# Designing a minibinder against anthranilate 1,2-dioxygenase

The target is anthranilate 1,2-dioxygenase from Alcaligenaceae.

Target sequence: MHPAHADVVHFLTRYADALDDGRVDDWVDFFDDDGIYQVTTRENEAAHYPVGIVYCEGRGMLLDRIKALKIANIYESHVYCHINGQPTILQDVDGVLTVRSNFVVYRTMYDGRAELFATGKYRDVIRRDGAGLRFQERRAVVDSRRIDTLLVFPI

Starting binder sequence: SSKDKVVVETKDNPDNPDSKKVVIRVYGEDGKLKSNFEIPLPKDVELDVDPDDSLDEVLEAIKKALQQ

Here is the predicted structure of the unmutated complex.
Amino acid sequence: MHPAHADVVHFLTRYADALDDGRVDDWVDFFDDDGIYQVTTRENEAAHYPVGIVYCEGRGMLLDRIKALKIANIYESHVYCHINGQPTILQDVDGVLTVRSNFVVYRTMYDGRAELFATGKYRDVIRRDGAGLRFQERRAVVDSRRIDTLLVFPI
Amino acid sequence: SSKDKVVVETKDNPDNPDSKKVVIRVYGEDGKLKSNFEIPLPKDVELDVDPDDSLDEVLEAIKKALQQ
Repeated sequence: MHPAHADVVHFLTRYADALDDGRVDDWVDFFDDDGIYQVTTRENEAAHYPVGIVYCEGRGMLLDRIKALKIANIYESHVYCHINGQPTILQDVDGVLTVRSNFVVYRTMYDGRAELFATGKYRDVIRRDGAGLRFQERRAVVDSRRIDTLLVFPI
Repeated sequence: SSKDKVVVETKDNPDNPDSKKVVIRVYGEDGKLKSNFEIPLPKDVELDVDPDDSLDEVLEAIKKALQQ
């Protein structure tokens, strides 16, 4: 087991908790200043073309994504519940970790119904240093090409 | 930045025929994609945006359209 495994589990847990508790303003601080957040499909990933469902590069764009989320929530609110599988550290190059994990996200609507929202795999690049862990990239590869991208909290 | 290029378009929402998706793409001065995402808008609401609008101006226009 990689020596950072417990730290990675804790970091990913804190990320999911922040989103699930609605602390969306904390989200950007999980990323490096030049960090990338992406949601794409298995089909798009296999084709190697970059137009995914969601793409944000850099702190300014991540902040703007949260601004857009707050505007979209005027229209409809809901709550996420992340259920993450154990992460696997695939590579460590000078403290830059390549990490893979499974995810399931349920969504509870304002009327109280909980429904499956997304399943897939995270493909993460996490920088580890003396200050802790931050994403260089979080890429959520969703299983369904019919995912609702109206959208909402980041996954 | 003020020199980022913002491209806005709409497309059908297959999950809700009463709404449409506003697709937003932001490109830097070098032509690289910096961000893309989608925001809902009721199908019959028109979005009043200028091709030279910044992302902040586009988001404000969407907010106003949703608050009608």

All structures and binding outcomes described here are computed predictions, not measurements.

## The binder's strands

The first mutant carries R25K, in the binder's second strand, where Arg25 only grazes target Val51. It ranks about level with the starting design, which remains the current lead. Lys25 makes no lasting contact, while binder Pro40 gains one with target Ala72. Exchanging two positive side chains probably matters little at so peripheral a site.

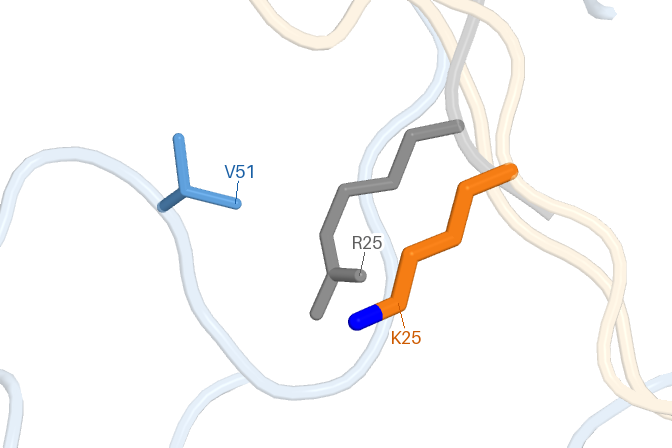
R25K near target Val51, with the old side chain in gray, the new one in orange and target residues in blue. The close-ups each come from a single predicted structure, whose polar contacts are dashed; the discussion ignores those that don't recur across predictions.

S35M + N36L + K63W alters both the third strand and the helix. Binder Ser35 and Asn36 hydrogen-bond to the backbone of target Tyr55, and Ser35 also touches target Met61, while binder Lys63 lies against target Ile71 and Ile74. The combination is predicted to weaken binding greatly. The mutant cannot be placed reliably on the target, so its contacts are unknown. Larger, nonpolar side chains may disturb the hydrogen bonding along the strand, though the tryptophan could also be responsible.

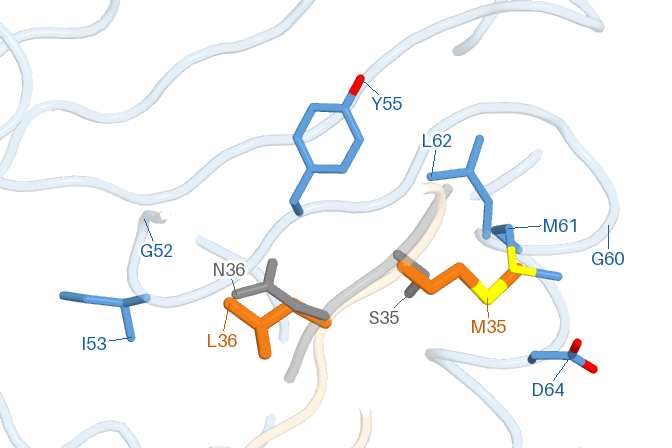
S35M + N36L, overlaid on the starting pose, near target Ile53, Tyr55 and Met61.

F37Y adds a hydroxyl to binder Phe37, a third-strand residue that rests on target Ala68. This mutant ranks higher and becomes the current lead. Tyr37 keeps the Ala68 contact and also reaches Asp64 and Arg65 on the same target helix. A ring with a polar tip plausibly suits a surface where alanine adjoins charged residues.

The wider interface shifts too. Binder Ser19, Pro40 and Ile62 gain contacts with target Tyr75, Ala72 and Ile71, respectively. Binder Val26 leaves target Met61, and binder Lys34 and Ser35 lose their hydrogen bonds to the target backbone.

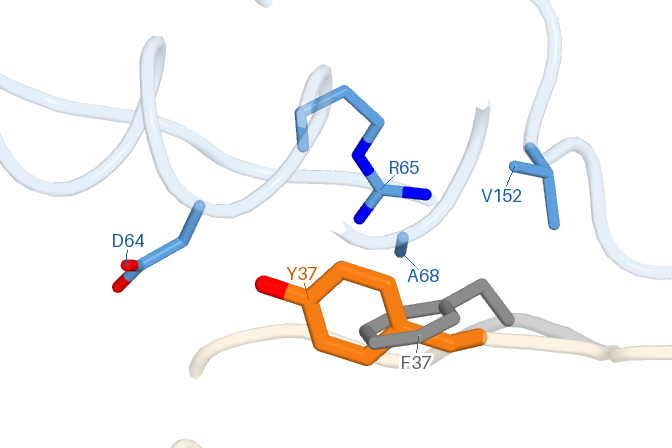
F37Y near target Asp64, Arg65 and Ala68, with the earlier binder overlaid on the mutant's pose.

In E38N + L66M, the residues replaced are binder Glu38, which now sits against target Thr149 and Leu150, and binder Leu66, which covers target Ile71, Ile74 and Tyr75. The pair is predicted to be harmful. Asn38 hydrogen-bonds to the backbone of target Leu150, and Met66 keeps the leucine's partners. Lost packing or charge at position 38 may be the cost, but so may the greater flexibility of methionine.

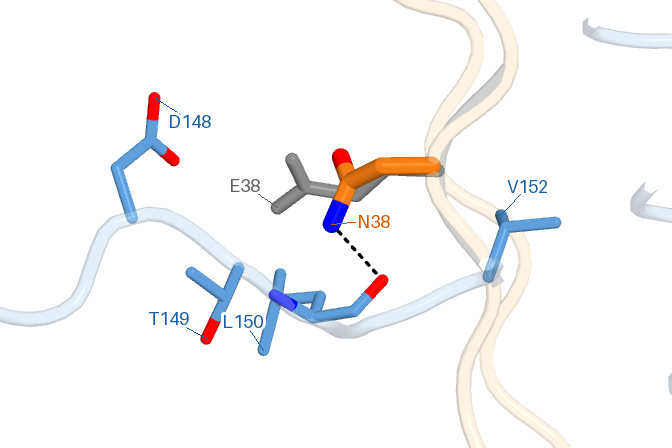
E38N beside target Asp148, Thr149, Leu150 and Val152.

## The binder's loop and helix

N13R + E38I + L59Y spans loop, strand and helix. Binder Asn13 brushes target Glu76, binder Glu38 touches target Thr149 and Leu150, and binder Leu59 fits against target Lys67, Ala68 and Ile71. The mutant ranks far lower than the current lead.

Arg13 forms a salt bridge with target Glu76 and touches target Leu150, and Tyr59 adds a hydrogen bond to the backbone of target Asp64. However, Ile38 retains only target Thr149, and binder Leu66 loses target Tyr75. These losses may outweigh the additions: new polar contacts do not guarantee a better design.

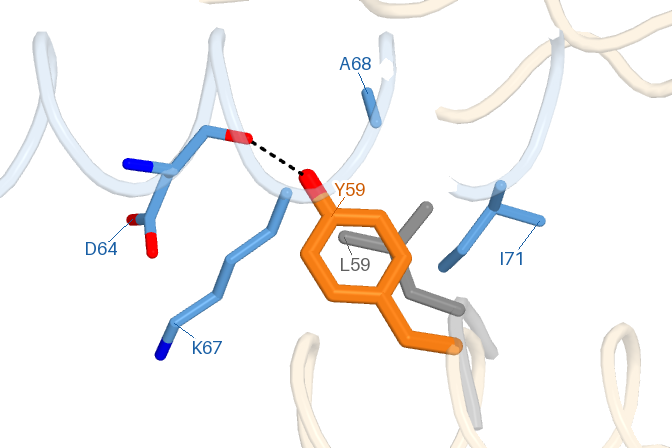
L59Y among target Asp64, Lys67, Ala68 and Ile71.

The next mutant is N13K + D15I + L55N. In the binder's loop, Asn13 skims target Glu76 and Asp15 forms a salt bridge with target Arg107; in its helix, Leu55 leans on target Asp64. Predicted binding weakens sharply, and no dependable bound arrangement emerges. Isoleucine cannot form the salt bridge, which is one plausible cause, but its effect cannot be separated from those of the other mutations.

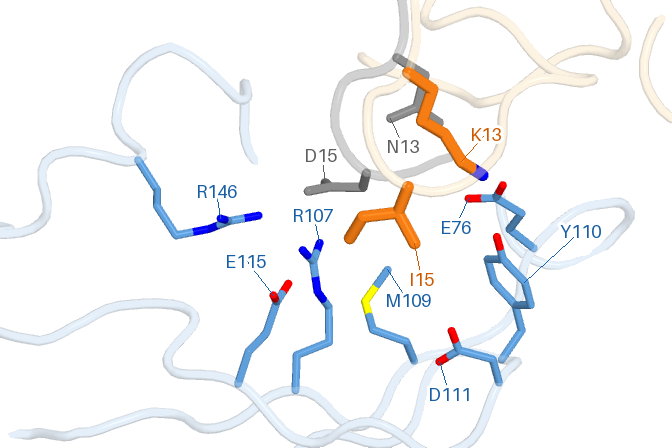
N13K + D15I, overlaid on the current lead's pose, near target Glu76, Arg107 and Glu115.

V23F + R25Q + L66F replaces binder Val23 and Arg25, both at the edge of contact with target Leu150, and binder Leu66, which meets target Ile71, Ile74 and Tyr75. This design ranks lower. Neither Phe23 nor Gln25 holds a contact with the target, and Phe66 has the same partners as leucine. The contacts explain little, although either new ring could be awkward to accommodate.

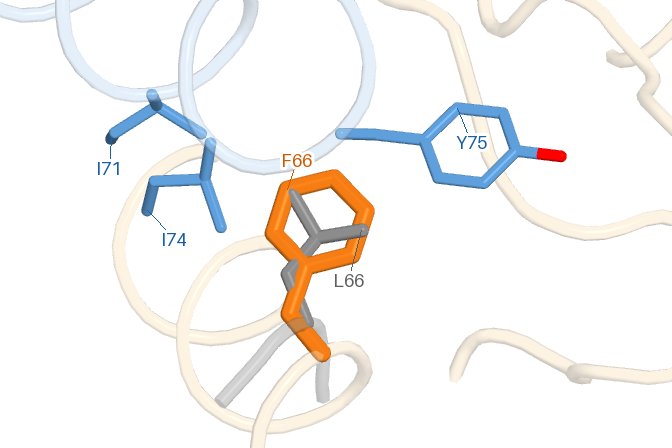
L66F facing target Ile71, Ile74 and Tyr75.

K3G + S35T + L59F involves binder Lys3, which has no regular partner on the target, and binder Ser35, now only in faint contact with target Tyr55, Met61 and Arg65. Binder Leu59 lies on target Lys67, Ala68 and Ile71. Together the mutations are predicted to strengthen binding, and all three join F37Y in the current lead.

Thr35 hydrogen-bonds to target Arg65 and the backbone of target Tyr55, and rests against target Met61. Phe59 keeps the leucine's partners, and Gly3 stays out of the interface. Threonine favors strands and retains a hydroxyl, while phenylalanine offers a broader nonpolar surface. Either could account for the gain.

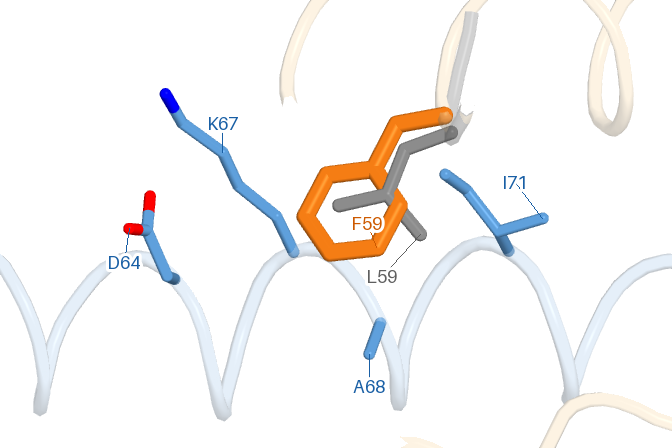
L59F against target Asp64, Lys67, Ala68 and Ile71.

## Along the third strand

N36E puts a negative charge at binder Asn36, whose backbone now hydrogen-bonds to target Arg65. The mutation is predicted to be harmless but brings no gain, so it is not kept. Glu36 makes the same bond, presumably because a main-chain interaction depends little on the side chain.

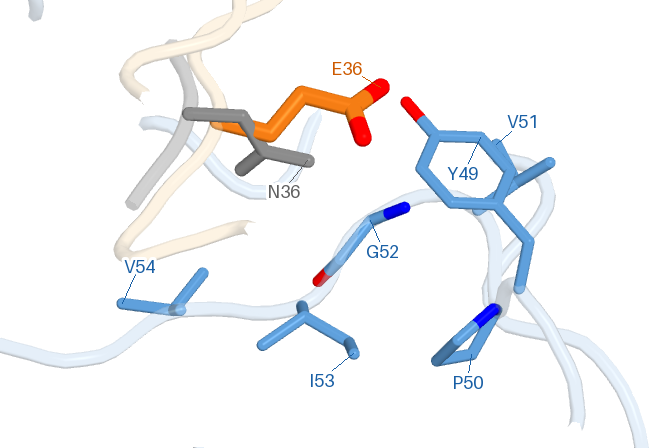
N36E alongside target Val51, Gly52, Ile53 and Val54.

Further along lies E38R + I39V. In the current lead, binder Glu38 hydrogen-bonds to the backbone of target Leu151, and binder Ile39 nestles against target Ala68, Ile71 and Ala72. The double mutant ranks much lower. Arg38 only grazes target Ile53, Thr149 and Val152, and Val39 reaches only target Ala72. A new hydrogen bond from binder Asn16 to target Glu76 apparently cannot make up for the lost backbone bond and the reduced hydrophobic packing.

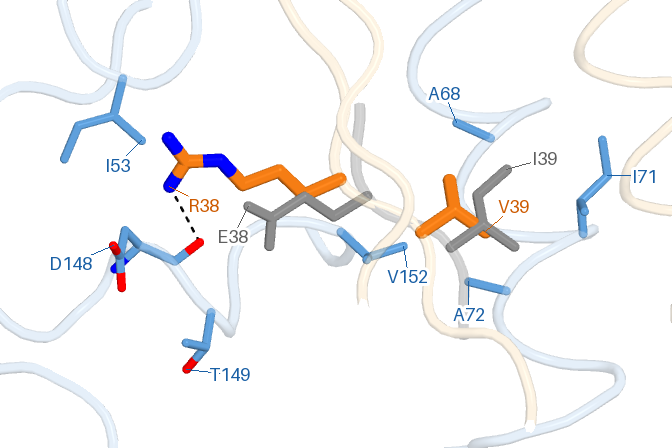
E38R + I39V with target Ile53, Ala68, Ile71, Ala72, Thr149 and Val152.

Y37I + I39R changes two binder residues facing the target helix: Tyr37, against target Asp64, Arg65 and Ala68, and Ile39, against target Ala68, Ile71 and Ala72. It is predicted to be very harmful, and the binder's position becomes uncertain. Removing the ring and bringing a charge to a nonpolar patch could each contribute.

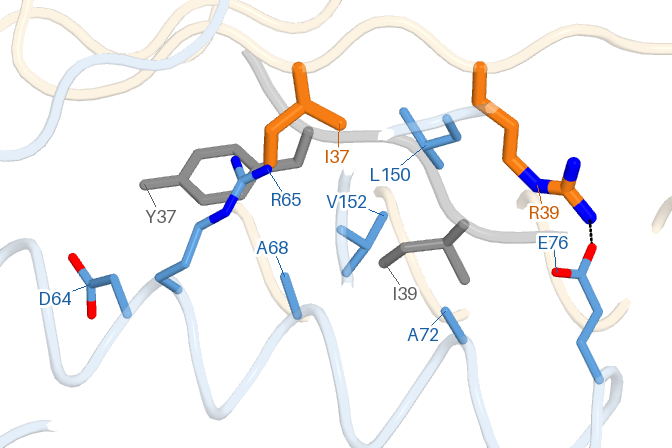
Y37I + I39R near target Asp64, Arg65, Ala68 and Ala72.

L41Y places an aromatic ring where binder Leu41 makes glancing contact with target Tyr75. The ranking is essentially unchanged, and the current lead stays. Tyr41 engages that residue no more closely, and binder Ile39 loses target Ala68. Position 41 seems too marginal for the ring to add useful packing.

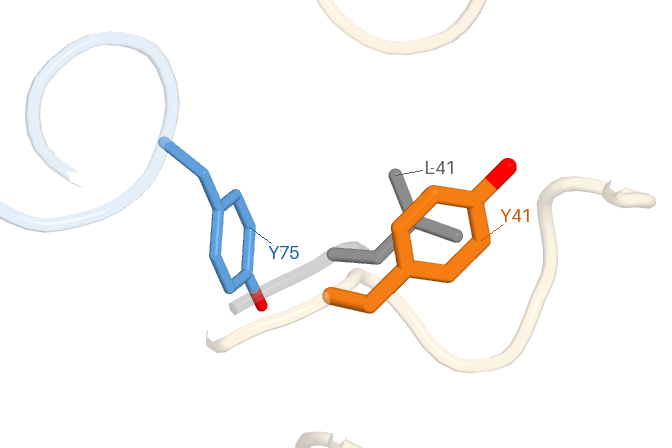
L41Y beside target Tyr75.

## The helix face and the interface rim

F59D substitutes a short acidic side chain for binder Phe59, which covers target Lys67, Ala68 and Ile71. This single mutation is predicted to weaken binding severely. With no trustworthy model of the complex, the reason must be inferred: aspartate removes a large nonpolar surface and would be costly to bury, even with a lysine nearby.

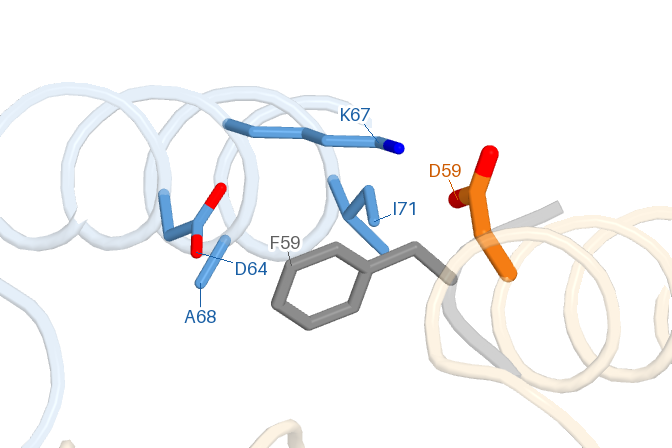
F59D near target Asp64, Lys67, Ala68 and Ile71.

P14N + F59Y adds a hydroxyl to the same ring, over target Lys67, Ala68 and Ile71, and replaces binder Pro14, which touches target Asp148. The mutant ranks far below the current lead, again without a reliable placement. Both mutants containing Tyr59 fare badly, suggesting that the hydroxyl is unwelcome. Neither isolates it, however, and here the loss of proline could also loosen the loop.

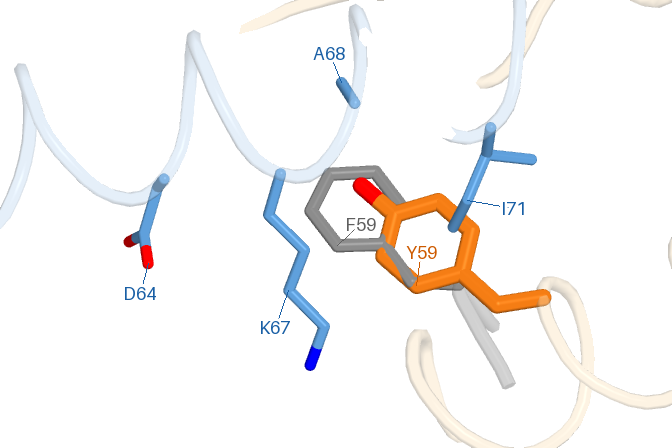
F59Y with target Asp64, Lys67, Ala68 and Ile71.

V7E + L41R introduces charges at binder Val7, a first-strand residue with no persistent target contact, and binder Leu41, which just reaches target Tyr75. The pair is predicted to be helpful, and both mutations enter the current lead. Glu7 remains clear of the target and Arg41 still only brushes it, but binder Lys21 gains a hydrogen bond to the backbone of target Asp148. The mutated residues' own contacts do not explain the gain, which may be indirect.

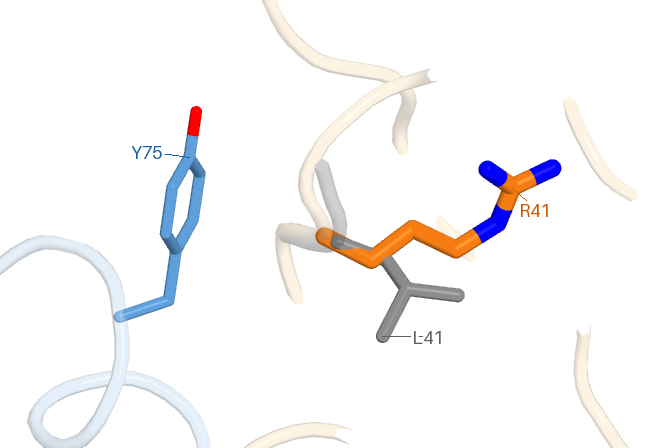
L41R next to target Tyr75.

L66I moves the branch point of binder Leu66, which contacts target Ile71, Ile74 and Tyr75. The mutant ranks about the same and is not carried forward. Ile66 keeps the latter two partners, but both it and binder Ile62 lose target Ile71. Meanwhile, binder Lys63 replaces binder Gln67 against target Ile74. This patch appears to tolerate some repacking around an aliphatic residue of equal size.

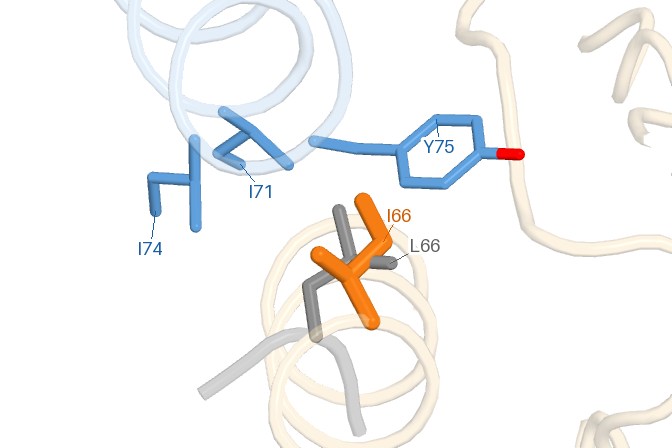
L66I against target Ile71, Ile74 and Tyr75.

L55F enlarges binder Leu55, the helix residue resting on target Asp64. The change is predicted to be strongly harmful. Phe55 keeps that contact, but binder Phe59 loses target Lys67, and binder Ile62 loses target Ile71. Binder Asp56 also moves away from the like charge of target Asp64, which alone should be favorable. Together these shifts suggest that the ring wedges the two helices apart.

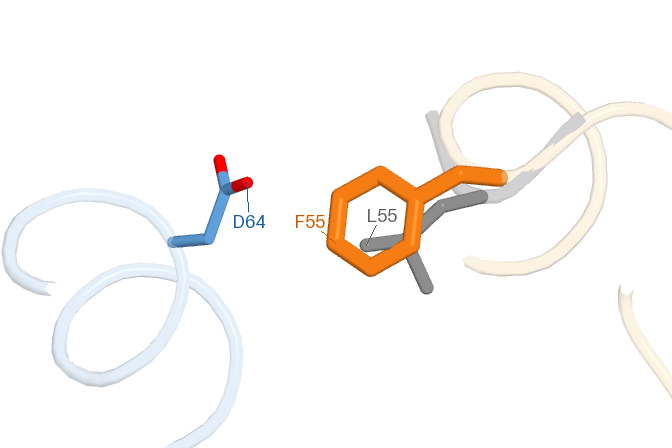
L55F beside target Asp64.

## The whole interface

The best design is the one produced by V7E + L41R. It carries K3G + V7E + S35T + F37Y + L41R + L59F, ranks far higher than the starting design, and has a confidently predicted interface.

Final binder sequence: SSGDKVEVETKDNPDNPDSKKVVIRVYGEDGKLKTNYEIPRPKDVELDVDPDDSLDEVFEAIKKALQQ

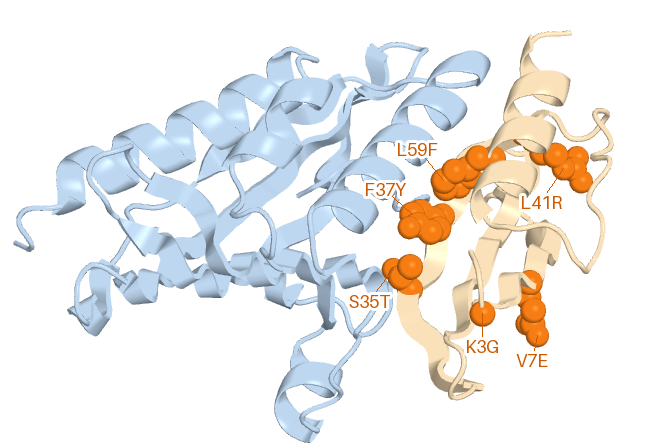
The final complex, with the target in pale blue, the binder in pale orange and the side chains that differ from the start as orange spheres.

The predictions favor a binder that uses both a strand and a helix to cover the target's helical surface from Met61 to Tyr75. On the binder's strand, they favor tyrosine at 37, the only gain traced to a single mutation, along with a small hydroxyl-bearing residue such as threonine at 35 and isoleucine at 39. On its helix, they favor nonpolar side chains of suitable size: leucine at 55, phenylalanine or leucine at 59, and leucine or isoleucine at 66.

Polar contacts flank this core. Binder Asp15 pairs with target Arg107, and binder Glu38 and Lys21 hydrogen-bond to the backbone of target Leu151 and Asp148, respectively, although no single mutation tests these interactions. Binder positions 25, 36 and 41 show some tolerance for substitution.

The clearest things to avoid in the binder are aspartate at 59 and a bulky ring at 55. On the less direct evidence of combined mutations, the predictions also disfavor tyrosine at 59, a smaller or charged residue at 39, and the loss of the acidic side chains at 15 and 38.